Engineer: The target is a MaoC-like domain-containing protein from the Terrabacteria group.

Target sequence: MAASAEFKEQVRRAFAAIQPGQRYVFRRTFTEGDMALFCGLTGDYNPYHLDETFARASWYGRRILPGLLTGSMITHIGGLLGFVATEMHFRYLKAVYPGETVTCTVTFAEKDEEQRLLSAQASFVNQDGVEVLQAWFKGFPTFIRLQAEPSP

Starting minibinder: MKYIELTIKAWINPDGDDFFFEITVNSDDDDEESQYRSAIALLLIQALELLRSPKASPEMRRILRRMIREARAELGL

Here is the predicted structure of the unmutated complex.
Amino acid sequence: MAASAEFKEQVRRAFAAIQPGQRYVFRRTFTEGDMALFCGLTGDYNPYHLDETFARASWYGRRILPGLLTGSMITHIGGLLGFVATEMHFRYLKAVYPGETVTCTVTFAEKDEEQRLLSAQASFVNQDGVEVLQAWFKGFPTFIRLQAEPSP
Amino acid sequence: MKYIELTIKAWINPDGDDFFFEITVNSDDDDEESQYRSAIALLLIQALELLRSPKASPEMRRILRRMIREARAELGL
Repeated sequence: MAASAEFKEQVRRAFAAIQPGQRYVFRRTFTEGDMALFCGLTGDYNPYHLDETFARASWYGRRILPGLLTGSMITHIGGLLGFVATEMHFRYLKAVYPGETVTCTVTFAEKDEEQRLLSAQASFVNQDGVEVLQAWFKGFPTFIRLQAEPSP
Repeated sequence: MKYIELTIKAWINPDGDDFFFEITVNSDDDDEESQYRSAIALLLIQALELLRSPKASPEMRRILRRMIREARAELGL
């Protein structure tokens, strides 16, 4: 069954609304509970993430977040836009520890008008100003979620 | 410091039913299976985020449900 005319128009409108240089920011603090839930989802109970005694003896000195738990911050921003990523690249730069706060900044870079694809870069910076993860992705938006103004 | 690069490609046609993915891991240590499973989890999270939207078309919902089914199977869920 082909996509409806209404959906195609929504996608066209969303694509037109995003311009190169446009930025979206999301900040969160990661907890040990987040690590446990993510490890449960993956089925990978790696001692670097779950075993404090093992991790303390390691070169990290503490348990560390799975890298793509941090990387999943881009899906929050993608959810705001209905963004379907068709390609994602991640480069892990530094371990993230429980209790750390990461700011993810997505900047749209290029629009391919022929393919109707957008590319974006994501910078992930911890509370100390250190970049911990880099991502690049491309795909297409399907909607733009309007943000309500904060209430006084 | 360890070096890890991860690439996730997913073929998703907004007008079609085709879906597949390709995951490439370049890592300094022996953790490729862990990174693969994390990448599948990320695809699952993306699909769930998109599926929650009331604006997702029936066409998109069909593709997203297939992504979820395949990602869950890959993770043993």

Analyst: All structures and effects on binding here are computed estimates, untested by experiment.

Engineer: The first round changes the binder's Tyr3 to Asp and Met60 to Tyr. What happens?

Analyst: Tyr3, in a loop, only grazes target Arg91, while Met60, in the second helix, rests against target Phe7 and Val84. The variant ranks lower, so the starting sequence remains the working design. No reliable bound arrangement emerges. A rigid tyrosine may fit that hydrophobic patch less well than flexible methionine, though either change could be responsible.

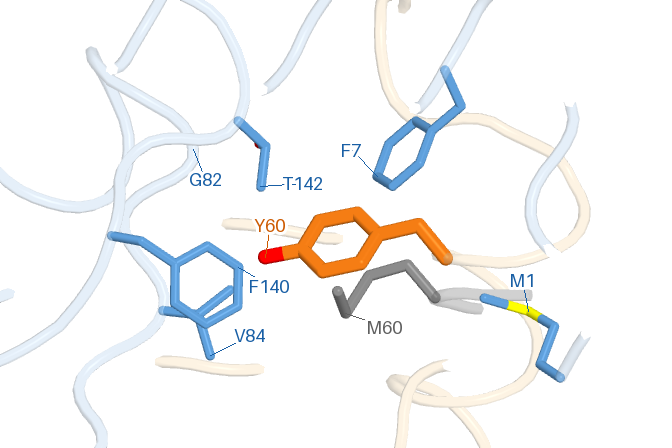
Met60 to Tyr near target Phe7 and Val84, with the old side chain gray, the new one orange and target residues blue. These views use one predicted model apiece and draw its polar contacts as dashes; the text counts only contacts that most of the models share.

Engineer: What about Pro14 to Arg with Ser34 to Ala?

Analyst: The loop residue Pro14 touches target Phe140, and Ser34, in the first helix, hydrogen-bonds to target Asp44. This pair ranks far lower, and its placement is uncertain. Alanine lacks the hydroxyl for that bond, and arginine brings charge to a nonpolar contact, so both are plausible costs.

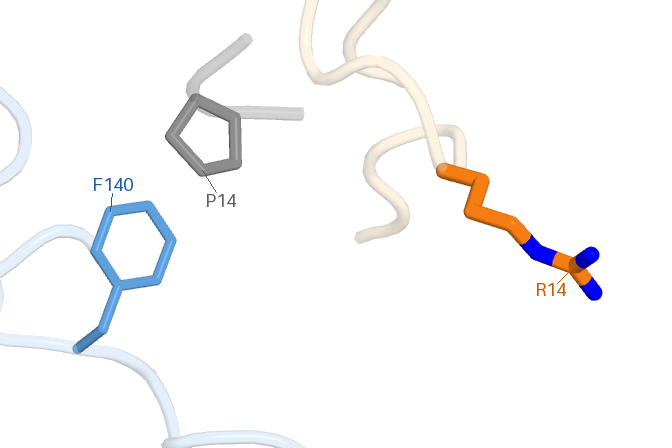
Pro14 to Arg, overlaid on the earlier pose beside target Phe140.

Engineer: And Lys2 to Met with Leu43 to Asn?

Analyst: Lys2 lies against target Trp59 from a loop, and Leu43, in the first helix, just brushes target Met88. The result ranks much lower, with no dependable docking. Those few contacts don't explain the drop, though asparagine is a poor helix former and might unsettle the binder itself.

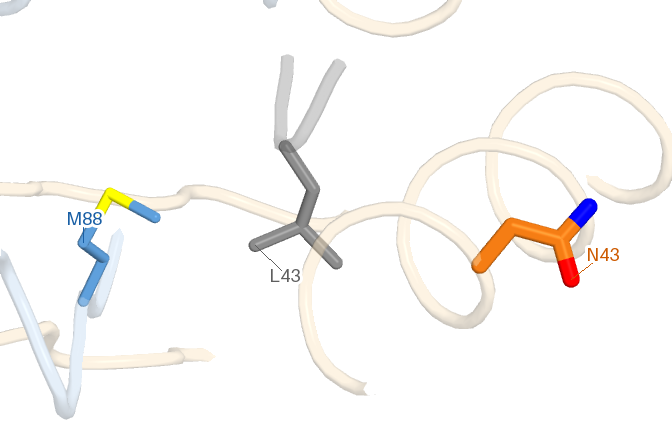
Leu43 to Asn, overlaid on the earlier pose near target Met88.

Engineer: How do Arg37 to Thr and Ser38 to Trp fare?

Analyst: Both sit in the first helix. Arg37 touches target Thr42 and hydrogen-bonds to its backbone, while Ser38 nestles against target Phe38 and Leu68. The design ranks far lower and cannot be placed with confidence. Threonine probably lacks arginine's reach, and tryptophan may be too bulky for serine's spot.

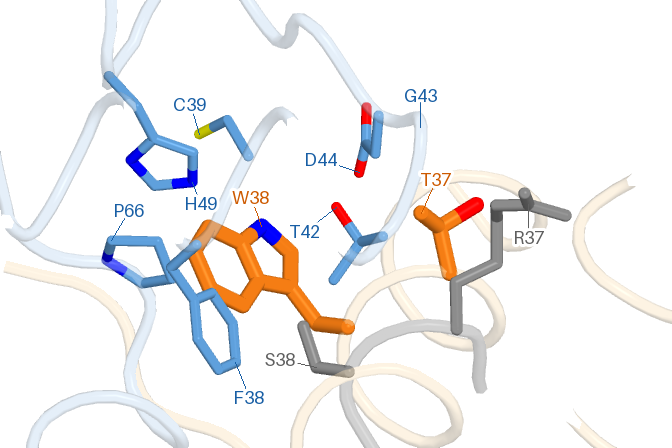
Arg37 to Thr and Ser38 to Trp, overlaid on the earlier pose near target Phe38 and Thr42.

Engineer: Suppose we change Tyr3 to Phe and Glu59 to Met.

Analyst: Tyr3 has only its marginal contact with target Arg91. Glu59, in the second helix, touches target Ala3 and hydrogen-bonds to the backbone of Ser4. Together they rank much lower, leaving the complex unresolved. Methionine is a poor substitute for a carboxylate as a hydrogen-bond acceptor, which may matter more than tyrosine's lost hydroxyl.

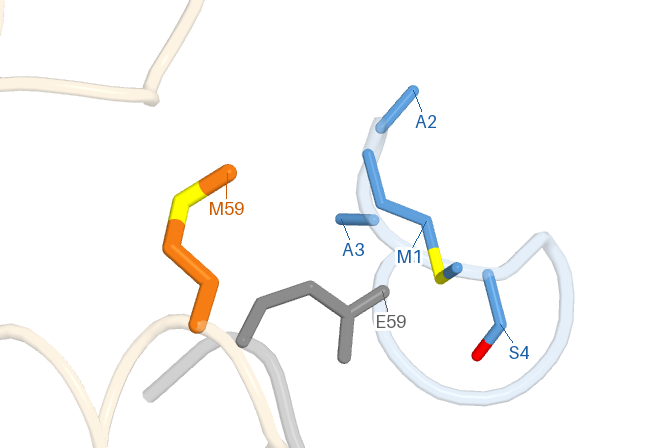
Glu59 to Met, overlaid on the earlier pose by target Ala3 and Ser4.

Engineer: What do Leu6 to Phe and Lys55 to Val do?

Analyst: Leu6, on the first strand, contacts target Leu68 and Phe90 and forms a backbone hydrogen bond with the latter. Lys55 leans on target Phe143 from a loop. This combination ranks far lower, without a trustworthy binding geometry. The larger ring at position 6 could crowd the pairing between binder and target strands.

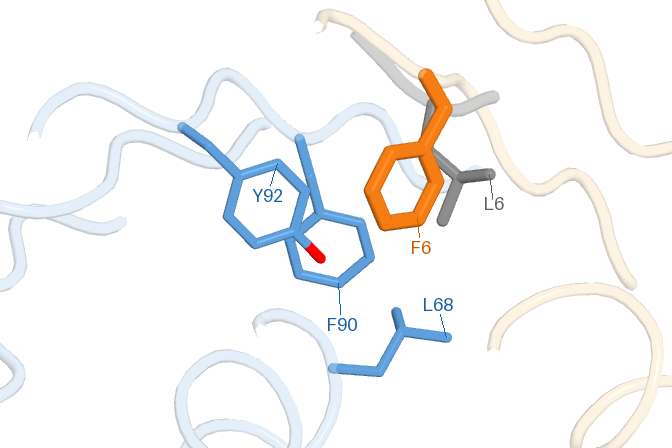
Leu6 to Phe among target Leu68, Phe90 and Tyr92.

Engineer: Take Lys9 to Arg with Arg37 to Asp.

Analyst: Lys9, on the first strand, lies beside target Glu87, and Arg37 bonds to the backbone of target Thr42. The variant falls to a much lower rank, and its position is unclear. The first change preserves charge, so suspicion falls on aspartate, which cannot donate that hydrogen bond and may repel target Asp44.

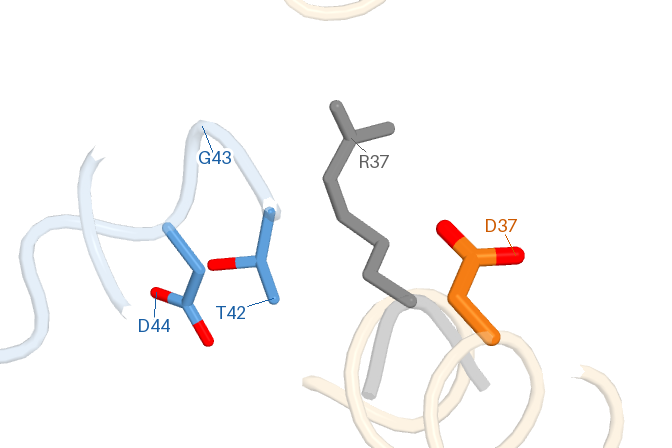
Arg37 to Asp, overlaid on the earlier pose near target Thr42 and Asp44.

Engineer: How about Arg37 to Asn with Glu49 to Asp?

Analyst: Arg37 has that same bond to target Thr42, while Glu49, further along the helix, scarcely reaches target Thr75. These rank far lower, with no convincing complex. Threonine, aspartate and asparagine are all shorter than arginine, suggesting that reach matters at position 37, although each comes with a second change.

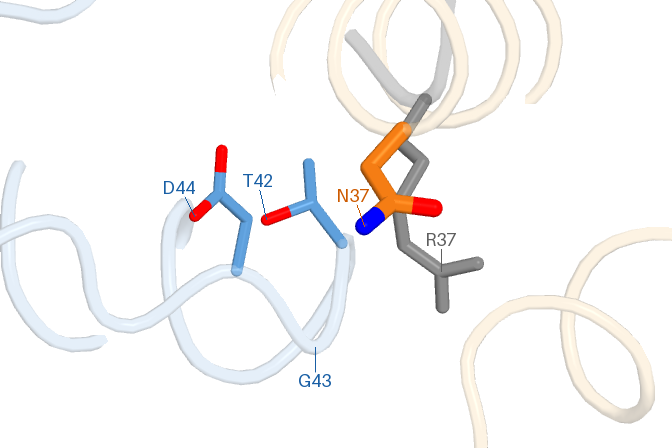
Arg37 to Asn, overlaid on the earlier pose by target Thr42, Gly43 and Asp44.

Engineer: What comes of Ile4 to Tyr and Gln46 to Val?

Analyst: Ile4, on the first strand, meets target Tyr92 through both packing and a backbone hydrogen bond. Gln46, in the first helix, bonds to the backbone of target Ala85. The pair ranks much lower, and the docking is doubtful. Valine's side chain cannot make that bond, and tyrosine may crowd the strand's end.

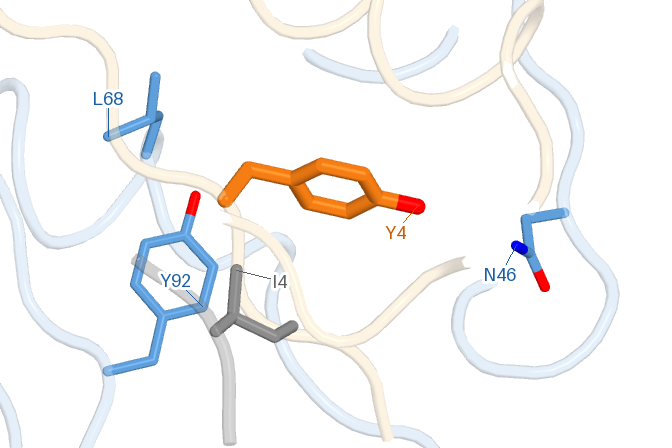
Ile4 to Tyr, overlaid on the earlier pose near target Leu68 and Tyr92.

Engineer: And Leu6 to Val with Ser38 to Gln?

Analyst: Leu6 touches target Leu68 and Phe90, and Ser38 touches target Phe38 and Leu68. This variant ranks far higher and becomes the working design. Val6 keeps the backbone bond to target Phe90 and now sits against Tyr92. Gln38 retains serine's contacts, adds target Pro66, and hydrogen-bonds to the backbones of Gly67 and Leu68. Its slim amide probably reaches polar groups that serine cannot, while valine suits a strand and may free some room. Neither change can take sole credit.

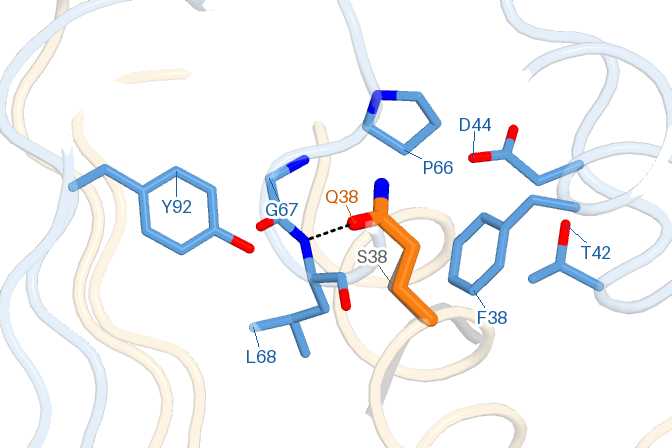
Ser38 to Gln near target Phe38, Pro66, Gly67 and Leu68.

Engineer: From there, what about Val6 to Pro and Arg62 to Glu?

Analyst: Val6 pairs with target Phe90 and touches Tyr92. Arg62, in the second helix, contacts target Met1. The ranking is far lower than the working design's, with no settled arrangement. Proline has no backbone NH and distorts strands, so it likely disrupts the pairing. The charge reversal may also contribute.

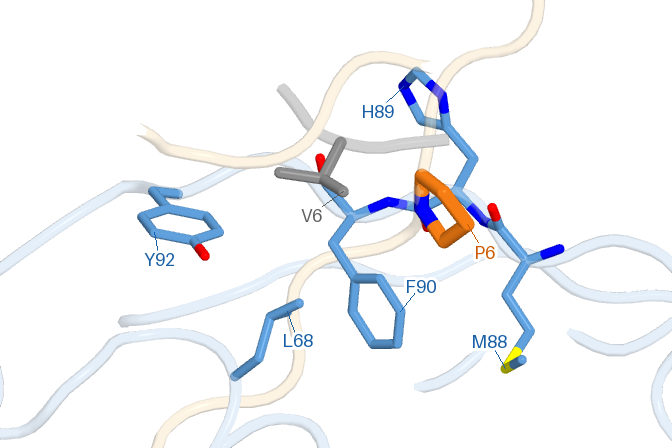
Val6 to Pro, overlaid on the earlier pose beside target Phe90 and Tyr92.

Engineer: Consider Pro14 to Ile with Gln38 to Val.

Analyst: Pro14 now only skims target Ala3, whereas Gln38 bonds to the backbones of target Gly67 and Leu68. The design ranks much lower and has no reliable placement. Valine forfeits those bonds, consistent with the amide being valuable.

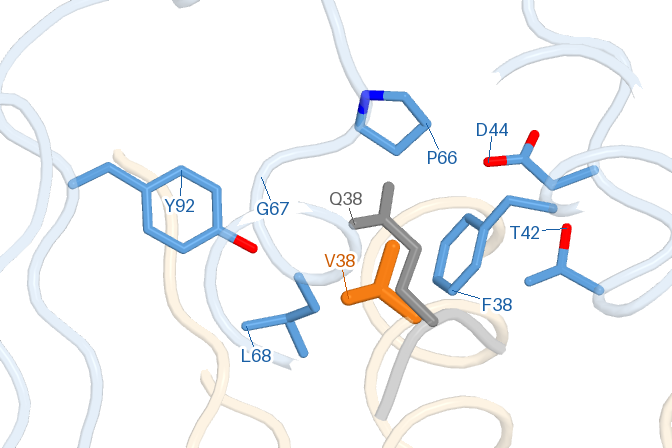
Gln38 to Val, overlaid on the earlier pose near target Gly67 and Leu68.

Engineer: What happens with Ala41 to Glu and Glu49 to Gly?

Analyst: Both belong to the first helix, with Ala41 tucked against target Phe38 and Leu41, and Glu49 against target Thr75. They rank far lower, and the bound geometry is uncertain. Glutamate likely forces bulk and charge into a tight hydrophobic spot, while glycine may loosen the helix.

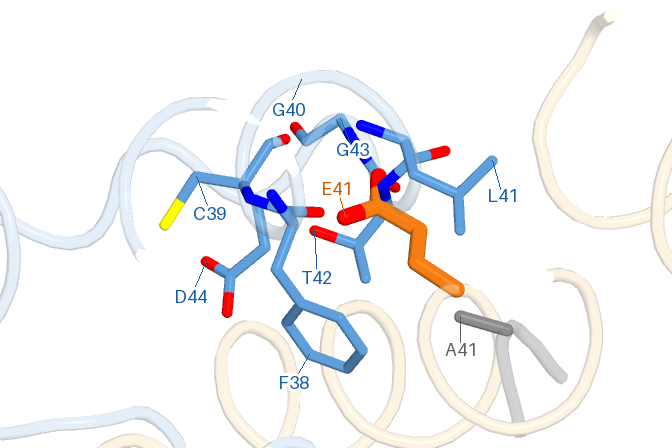
Ala41 to Glu, overlaid on the earlier pose by target Phe38 and Leu41.

Engineer: And Leu42 to Gln with Lys55 to Ser?

Analyst: Leu42, in the first helix, sits among target Leu68, Ser72, Thr75, Met88 and Phe90. Lys55 touches target Phe143 and now bonds to the backbone of Ile144. This one ranks much lower. Gln42 hydrogen-bonds to target Thr75 but loses Leu68, and Ser55 keeps only the Phe143 contact. Binder Ile45 also leaves target Phe38 and Leu41. One new hydrogen bond probably cannot repay burying an amide in this largely hydrophobic pocket.

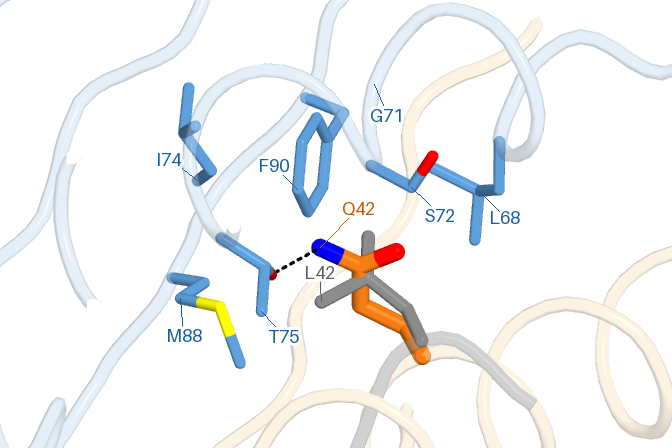
Leu42 to Gln among target Leu68, Thr75, Met88 and Phe90.

Engineer: How does Ala10 to Thr with Lys55 to Asp compare?

Analyst: Ala10, on the first strand, pairs with the backbone of target Thr86, and Lys55 contacts target Phe143 and Ile144. The variant ranks higher, and both changes carry forward. Thr10 keeps the pairing and adds a hydrogen bond to the backbone of target Ala85, a plausible gain from a strand-favoring residue. Asp55 still touches target Phe143, and its charge may suit nearby Arg145. Like serine, it loses the bond to target Ile144, which points toward Gln42 as the previous round's main problem.

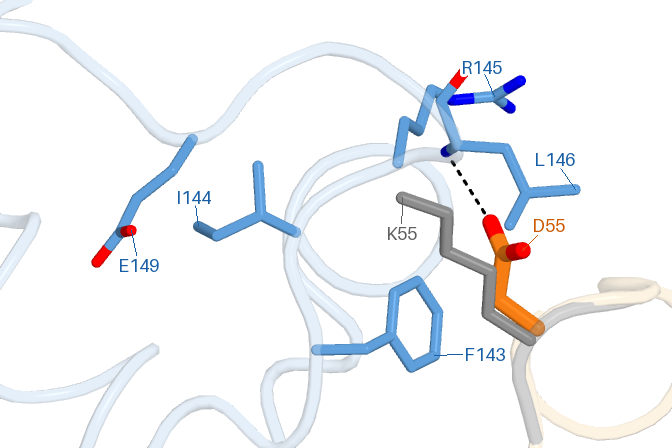
Lys55 to Asp near target Phe143, Ile144 and Arg145.

Engineer: What about Ile12 to Pro and Leu50 to Gln?

Analyst: Ile12, late in the first strand, hardly meets target Val84. Leu50, in the first helix, lies against target Gly78, Gly82 and Phe83. This pair ranks higher and joins the working design. Pro12 contacts target Val84 and Thr86, and is probably tolerated because it lies beyond the paired stretch. Gln50 stays against both glycines and hydrogen-bonds to the backbone of target Phe83. Glycines leave backbone accessible, which may suit an amide. Binder Glu49 also gains a bond to target Thr75 while Gln46 loses its bond to target Ala85, so the cause may be spread out.

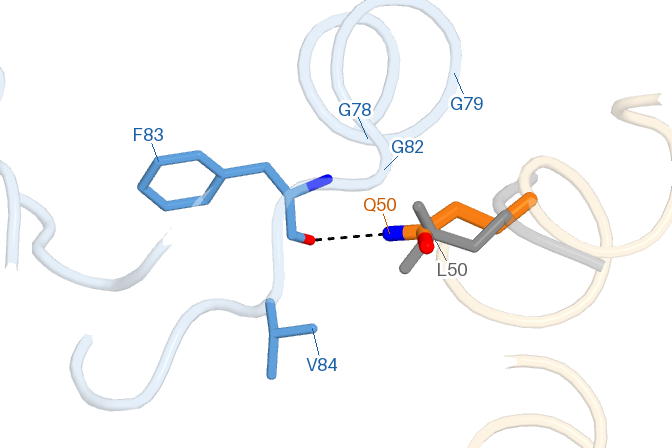
Leu50 to Gln beside target Gly78, Gly82 and Phe83.

Engineer: And Pro14 to Phe with Gly16 to Thr?

Analyst: In this loop, Pro14 now touches target Phe7, and Gly16 only grazes target Met1. The design ranks higher, and both changes stay. Phe14 nestles against target Phe7, Val84 and Phe140 and makes a backbone hydrogen bond with Ala3. Thr16 remains peripheral, while binder Asp17 gains a bond to the backbone of target Met1. The aromatic ring plausibly fills this patch better than proline, arginine or isoleucine, though their partner changes and backgrounds differ.

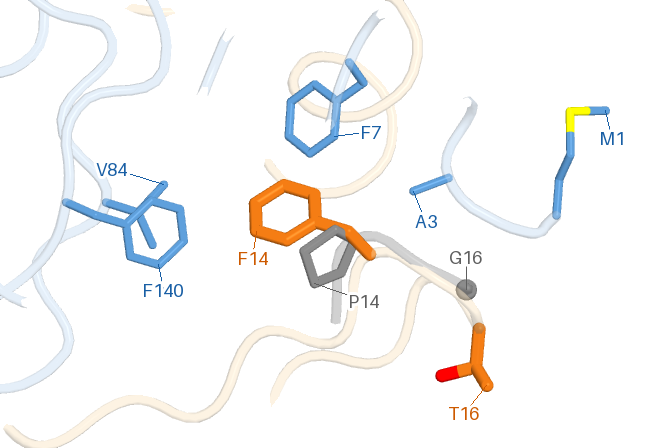
Pro14 to Phe and Gly16 to Thr near target Met1, Ala3, Phe7, Val84 and Phe140.

Engineer: Which design is best overall?

Analyst: That last one, which ranks far higher than the start and has a confidently predicted interface. It carries Leu6 to Val, Ala10 to Thr, Ile12 to Pro, Pro14 to Phe, Gly16 to Thr, Ser38 to Gln, Leu50 to Gln and Lys55 to Asp.

Final sequence: MKYIEVTIKTWPNFDTDDFFFEITVNSDDDDEESQYRQAIALLLIQALEQLRSPDASPEMRRILRRMIREARAELGL

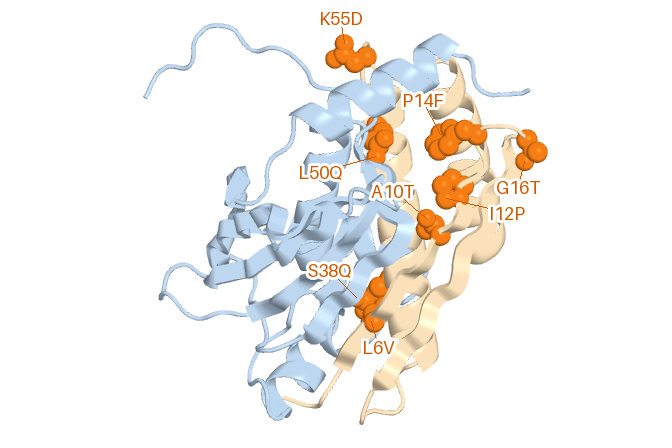
The final complex, with the target pale blue, the binder pale orange and changed side chains as orange spheres.

Engineer: So what does this target want from a binder?

Analyst: The predictions favor a strand, binder positions 4 to 10, paired with target Thr86 through Tyr92, with compact valine at 6 and threonine at 10. Beyond it, an aromatic residue at 14 suits the patch around target Phe7, Val84 and Phe140.

On the first helix, they favor a small residue at 41 and leucine at 42 against hydrophobic surfaces. Long polar side chains suit the target's accessible backbone: arginine at 37 for Thr42, glutamine at 38 for Gly67 and Leu68, and glutamine at 50 for Phe83. Further out, binder Asp55 forms a salt bridge with target Arg145 in the final model, and binder Glu59 bonds to target Ser4.

They disfavor proline or a large ring at 6, short side chains at 37, tryptophan or valine at 38, charge at 41 and an amide at 42. Since every round pairs two changes, each preference remains an inference.